# Exploring a minibinder interface on a VapC ribonuclease

The target, a VapC toxin family PIN domain ribonuclease from Burkholderiales: MVADSGPLLALFNSADHWHLRVLGWLQANAQATLLTTWPVLTEVCALLTRRVGNAAALDFLRWGQRGGFTLDAPTPQALPDALAQVLQISERFHDLPFDLADASVAQAAARLGLRHGWALRHVLRDGWLS

The starting 84-residue minibinder: MKLSAGLLDLYIFLTAELRNLRKDGDSDYFYYLTNQLFDALEETEDVEEKEEVVEEYFARFKERLKSPKFEKYKKAFLKVIRSQ

Structure prediction before any mutation:
């Protein structure tokens, strides 16, 4: 499943009111593999540094290195198509608060054949998006 | 060997507690110490050796930081390790 910035940020900011719900979801779905993207990492690290401190951003990255998430990495040959798809998605939703991190998740979900560009949101609907 | 999901969850709790307790001058020490703990747990397969690693590192945390939560976290680590 593809993780966007919101749940990942909530995991590493104990003051976020979604913190316990996201953690409860993760514990209930221990077999799920979380996939995320470089733009999501950049956004989560920037927000953790600003809201919590740089140590939380480093702890988040180390958690990922230890298996907390896997990173979507298009091949060099696929990079031009991935960028074009991210641009098309961003242009389609330019009037919304829909940034590069959102577009990268939508692109990864579409490329991996997920029926919804909301794979993480769809799974979390039962826990906190309902 | 990869960490179990239980140990990955405990990583989140332990790092959050250490960030709350440590002072600026200690930040690198506890960051490094936590990573050594988890590196050792990844490299060790024997349950009894994992238990010794947990006991050693929690003793080191207690040397410099006072928290009633360290005993609770240590017990949680041991429980996850023993259930493998």
């Amino acid at each position: 499943m593809v993780a966007d910035s919101g749940p990942l940020l909530a995991l590493f900011n104990s003051a976020d009111h979604w913190h316990l719900r996201v953690l409860g979801w993760l514990q209930a779905n221990a077999q799920a593999t979380l996939l995320t993207t470089w733009p999501v990492l950049t956004e989560v690290c920037a927000l953790l540094t600003r809201r919590v401190g740089n140590a939380a951003a480093l702890d988040f990255l180390r958690w990922g290195q230890r298996g907390g998430f896997t990173l979507d990495a298009p091949t060099p040959q696929a990079l031009p198509d991935a960028l074009a798809q991210v641009l098309q998605i961003s242009e389609r939703f330019h009037d919304l608060p829909f940034d590069l991190a959102d577009a990268s998740v939508a692109q990864a979900a579409a490329r991996l054949g997920l029926r919804h560009g909301w794979a993480l949101r769809h799974v979390l609907r039962d826990g906190w998006l309902s | 060997m990869k960490l179990s999901a239980g140990l990955l969850d405990l990583y989140i709790f332990l790092t959050a507690e250490l960030r709350n307790l440590r002072k600026d001058g200690d930040s690198d020490y506890f960051y490094y110490l936590t990573n050594q703990l988890f590196d050792a747990l990844e490299e060790t397969e024997d349950v009894e050796e994992k238990e010794e690693v947990v006991e050693e590192y929690f003793a080191r945390f207690k040397e410099r930081l006072k928290s009633p939560k360290f005993e609770k976290y240590k017990k949680a680590f041991l429980k996850v390790i023993r259930s493998q």

The site combined a largely nonpolar patch (target L11, F12, L23, L26 and W63) with charged helical residues (target D59, R62 and R66). The binder's first helix lay across it, and its second helix ran beside the arginines.

All structures and binding outcomes here came from computation, not experiment. Each trial was compared with the parent sequence, the best design up to that point.

## Trial 1

D9->I was predicted to be helpful. In the binder's first helix, the aspartate had only grazed target L26 and Q27, whereas isoleucine packed against both, probably suiting the leucine better than a charge did. Binder L8 also reached target G68, and binder Y31 moved its hydrogen bond from target R62 to D59. I9 was carried forward.

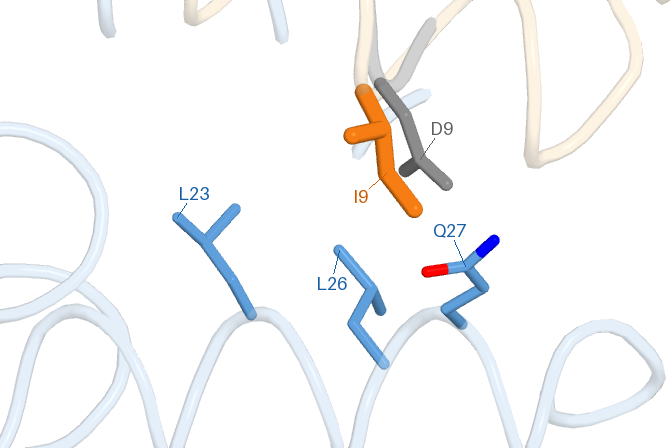
D9->I beside target L23, L26 and Q27, with the old side chain gray, the new one orange and the target's residues blue. Dashes in these pictures mark polar contacts in a single prediction; some don't hold up in repeat predictions, and the text doesn't count them.

## Trial 2

F13->I/R19->L/Y31->D made predicted binding much weaker, and no reliable pose emerged. Binder F13 had packed on target L23, while binder R19 had formed a salt bridge, and Y31 a hydrogen bond, with target D59. Removing both partners and bringing another negative charge near D59 was plausibly costly, though no single replacement could be blamed.

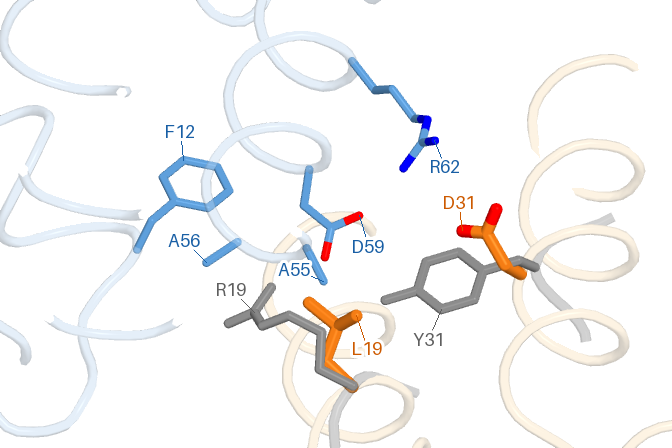
R19->L/Y31->D overlaid on the parent pose, near target A55, A56, D59 and R62.

## Trial 3

Y11->F had a large negative predicted effect, leaving the binder's placement uncertain. This first-helix tyrosine had packed against target R62, W63 and R66. Phenylalanine lacks only the hydroxyl, so the hydrogen bond to the target D59 backbone seen in the starting design may have mattered, although the parent's model did not show it.

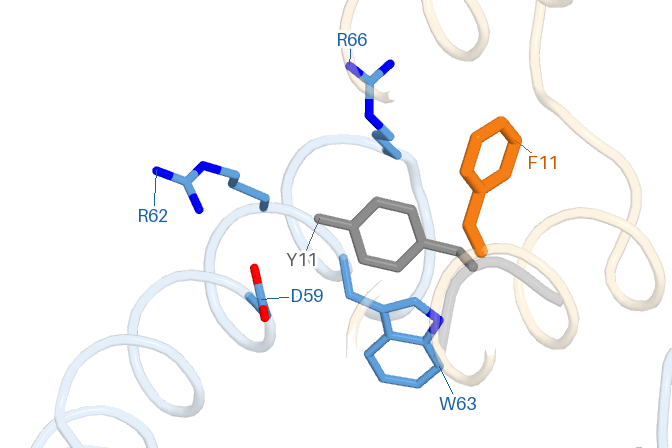
Y11->F overlaid on the parent pose, among target D59, R62, W63 and R66.

## Trial 4

With F13->E/A16->D/R19->Y, the binder was less likely to bind, by the model, and had no dependable pose. Binder A16 had made no stable contact, but the other first-helix replacements put a charge where F13 had met target L23 and removed the charge that paired with target D59. Either could have contributed.

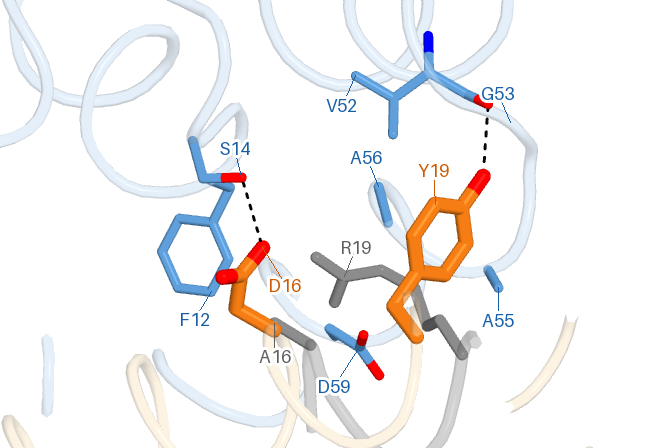
R19->Y and A16->D near target F12, S14, A55, A56 and D59.

## Trial 5

L8->P/E42->R was predicted to be very harmful, and the model could not place the binder with confidence. Binder L8 had packed on target R66, G67 and G68, its backbone hydrogen-bonding to target W63. Proline lacks a backbone NH and can distort a helix. In the second helix, E42->R also turned a salt bridge with target R66 into likely repulsion.

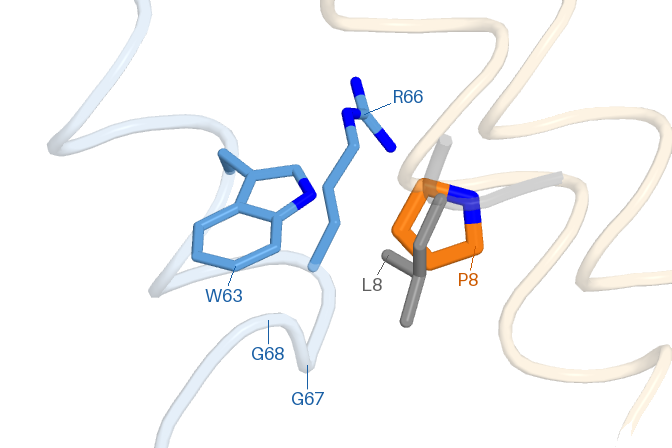
L8->P overlaid on the parent pose, beside target W63, R66, G67 and G68.

## Trial 6

A16->N/Y57->E was expected to enhance affinity greatly. Where alanine had made no lasting contact, binder N16 hydrogen-bonded to the target L11 backbone and packed on target F12. Binder position 57, in the third helix, stayed clear of the target with either residue. The asparagine was the likelier cause, but this trial did not separate them. Both entered the parent sequence.

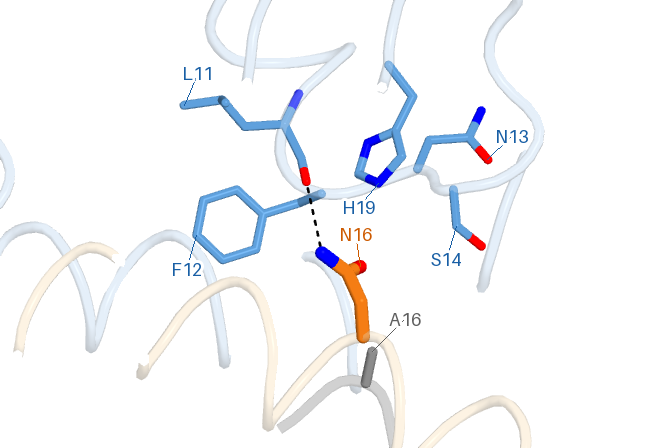
A16->N beside target L11, F12, N13 and S14.

## Trial 7

Predicted binding was weaker with F38->M/E51->L. Methionine in the second helix still packed on target R66, as phenylalanine had, and binder position 51 had no steady contact either way. However, binder Y11 lost its packing on target R62 and R66, and binder L8 its backbone hydrogen bond to target W63, suggesting a loosened interface.

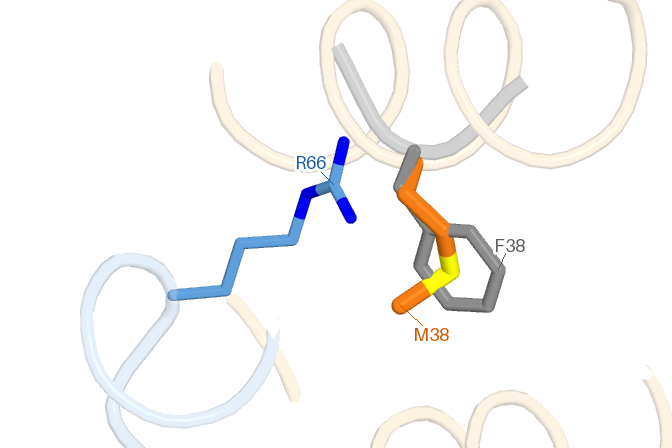
F38->M next to target R66.

## Trial 8

A5->Q/Y31->R left predicted binding essentially unchanged. Binder position 5, early in the first helix, packed on target A30 before and after. In the second helix, R31 traded the tyrosine's hydrogen bond, made with target R62 in this parent, for packing and a salt bridge with target D59. The parent sequence was kept.

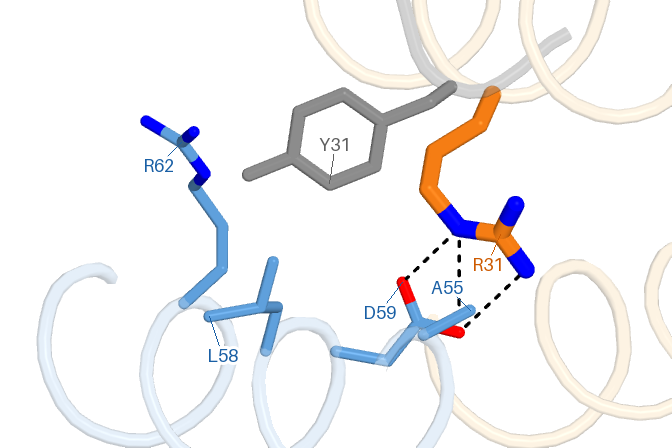
Y31->R near target A55, L58, D59 and R62.

## Trial 9

A5->Q/Y31->R/E51->L was predicted to be harmless, with no gain either. Binder Q5 and R31 repeated their contacts from trial 8, and L51, like the glutamate before it, made no stable contact from the third helix. That position appeared to matter little here.

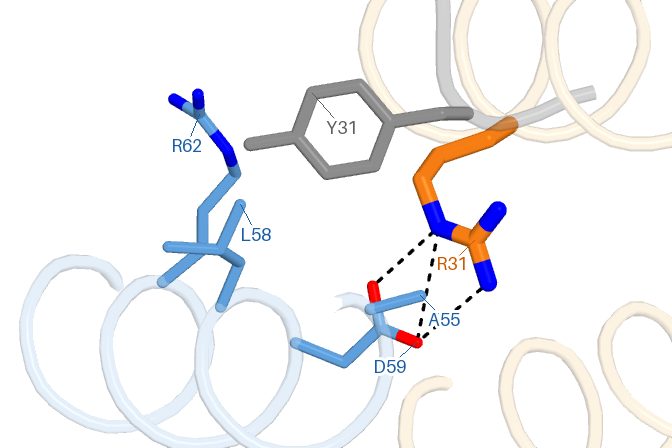
Y31->R in this variant, with target D59 and R62.

## Trial 10

Y11->L/E42->D was expected to reduce affinity sharply, and no trustworthy pose remained. Leucine offered neither the ring that had packed among target D59, R62, W63 and R66 nor a hydroxyl for the D59 backbone. Aspartate kept the charge of binder E42 but had less reach toward target R66. Their separate costs were unresolved.

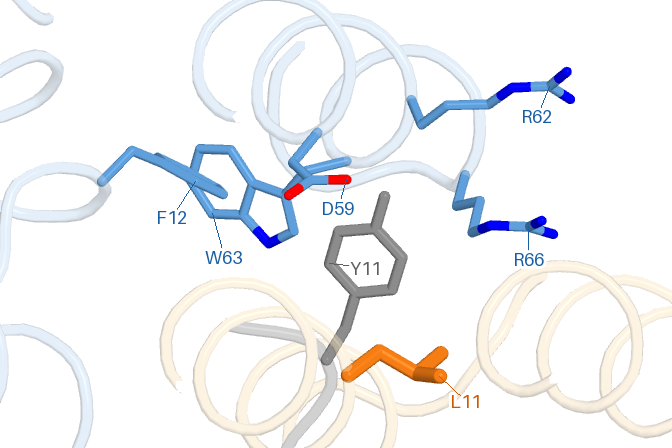
Y11->L overlaid on the parent pose, among target D59, R62, W63 and R66.

## Trial 11

The predicted effect of L65->R was neutral. This binder loop position had no steady contact with the target as either residue. Binder I12 lost its packing on target L23 without evident cost, and the replacement was not adopted.

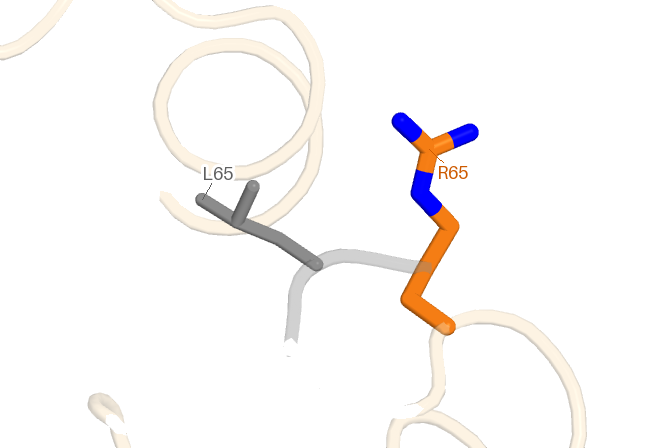
L65->R with the old binder overlaid on the new pose and no target residue close enough to draw.

## Trial 12

A5->Q alone had a negative predicted effect. Glutamine packed on target A30 just as alanine had, so the contacts did not explain the loss. Since A5->Q/Y31->R had been neutral, binder R31 may have offset this cost in trial 8.

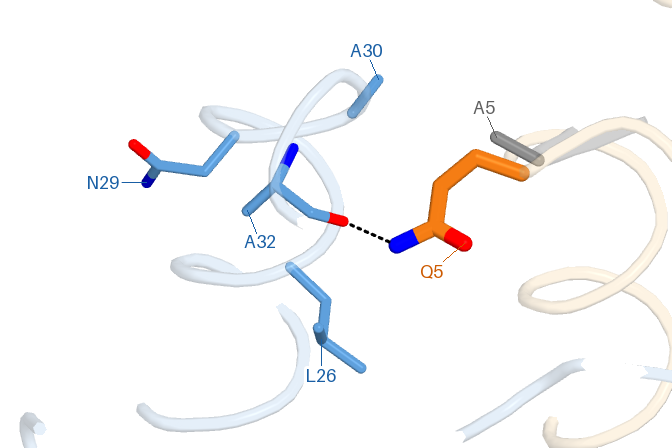
A5->Q near target L26, N29, A30 and A32.

## Trial 13

R19->L made the binder far less likely to bind, by the model, with no well-defined pose. The arginine had packed on target A55 and A56, hydrogen-bonded to the target F12 backbone and formed a salt bridge with target D59. Leucine can pack but cannot make those polar interactions, so their loss may also have contributed in trial 2.

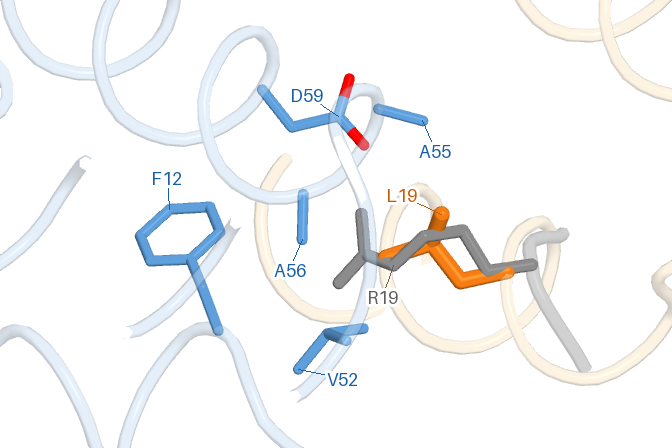
R19->L overlaid on the parent pose, near target F12, A55, A56 and D59.

## Trial 14

For Y11->V, predicted binding was much weaker, and the pose was again uncertain. Valine is short, branched and less favorable in helices, and it probably could not span target D59, R62, W63 and R66. Like phenylalanine and leucine, it also lacked the hydroxyl for the D59 backbone.

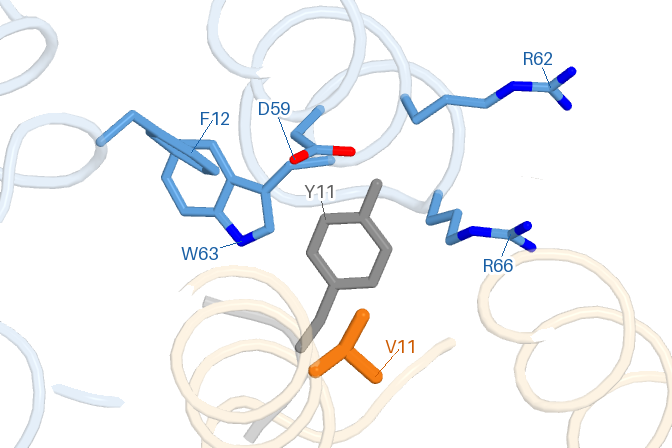
Y11->V overlaid on the parent pose, among target F12, D59, R62, W63 and R66.

## Trial 15

N16->S was predicted to be strongly harmful. Serine lost the hydrogen bond to the target L11 backbone and the packing on target F12, merely brushing target S14. Polarity alone was apparently insufficient without asparagine's reach, which supported binder N16 as the main source of the gain in trial 6.

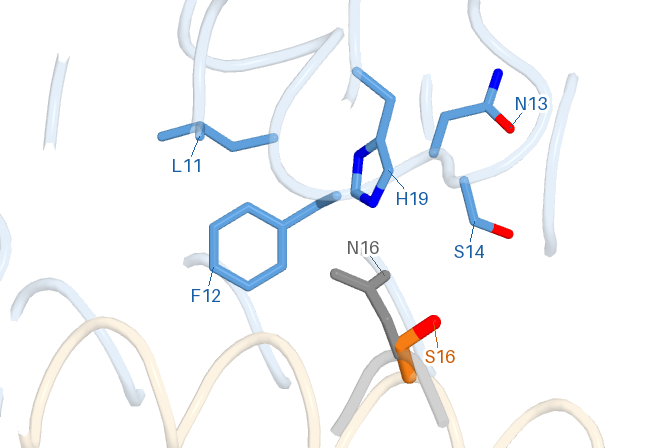
N16->S beside target L11, F12, N13 and S14.

## Trial 16

A5->Q/F13->M/Y31->R gave stronger predicted binding. Binder Q5 stayed against target A30, M13 took over phenylalanine's packing on target L23, and R31 exchanged a hydrogen bond with target R62 for a salt bridge with D59. Binder I12 lost touch with target L23.

Only F13->M distinguished this variant from trial 8, so methionine appeared to tip the balance in this background. Its flexibility may have improved the fit, though the contacts did not show how. All three replacements were carried forward.

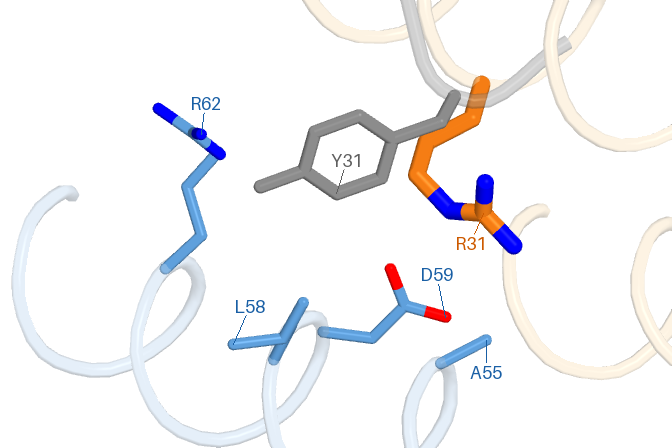
Y31->R facing target A55, L58, D59 and R62.

## Trial 17

F38->M on its own was expected to reduce affinity. Packing on target R66 persisted, but binder L8 lost its backbone hydrogen bond to target W63, and binder Y11 its bond to the target D59 backbone. Together with trial 7, this suggested that the rigid ring helped seat the neighboring first helix.

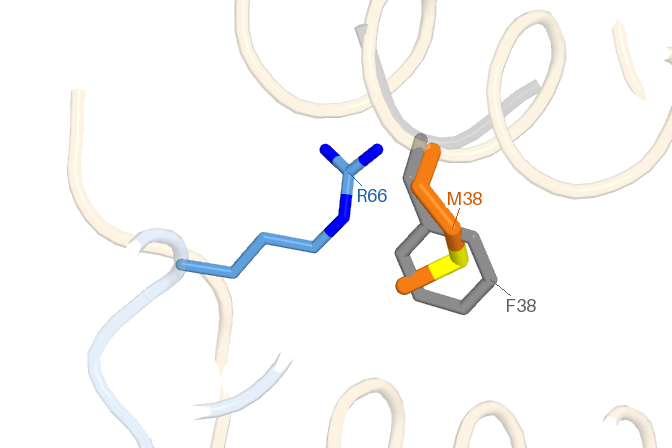
F38->M against target R66.

## Trial 18

The predicted effect of I12->E/E42->R was strongly negative, with no credible pose. Binder I12 had packed against target L11, F12 and W63, a poor environment for a carboxylate. Binder R42 would face the like charge of target R66, as in trial 5. Both were plausible causes, and neither was tested alone.

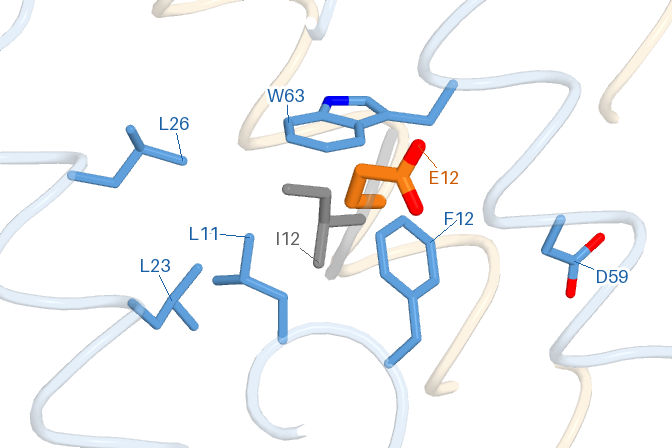
I12->E overlaid on the parent pose, among target L11, F12, L23 and W63.

## The final design

The best design came from trial 16: MKLSQGLLILYIMLTNELRNLRKDGDSDYFRYLTNQLFDALEETEDVEEKEEVVEEEFARFKERLKSPKFEKYKKAFLKVIRSQ

It carried A5->Q/D9->I/F13->M/A16->N/Y31->R/Y57->E. Its predicted binding was much stronger than that of the starting design, and its interface was modelled with confidence.

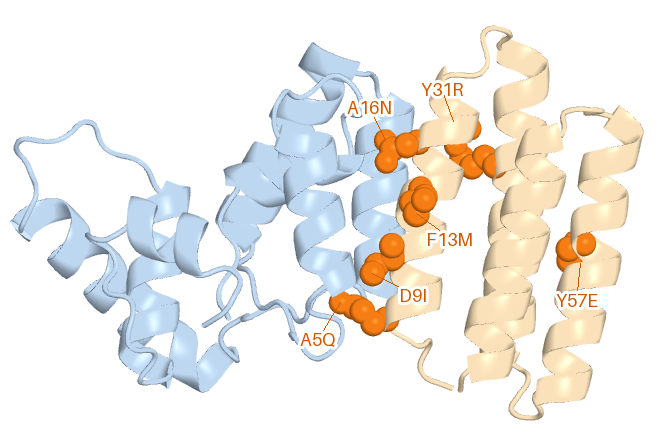
The final complex, with the target pale blue, the binder pale orange and side chains that differ from the start as orange spheres.

## What this target wants from a binder

The predictions favored a first helix that presented nonpolar side chains to the nonpolar patch: binder L8 by target W63 and G67, I9 on target L26, I12 against target L11, F12 and W63, and M13 on target L23. The same helix needed specific polar groups: tyrosine at 11 for the target D59 backbone, asparagine at 16 for the target L11 backbone, and arginine at 19 for target D59 and the F12 backbone.

On the second helix, the favored design placed R31 by target D59 and surrounded target R66 with binder N35, F38, D39 and E42. Of these, only the ring at 38 was tested alone. Binder Q5 was carried along despite being unfavorable by itself, and positions 51, 57 and 65 lay outside the interface.

The predictions argued against removing the hydroxyl at binder position 11, shortening N16, neutralizing R19 or giving up the ring of F38. Less directly, from combined replacements, they disfavored proline at 8, acids at 12 or 13, an acid facing target D59 and a positive charge facing target R66.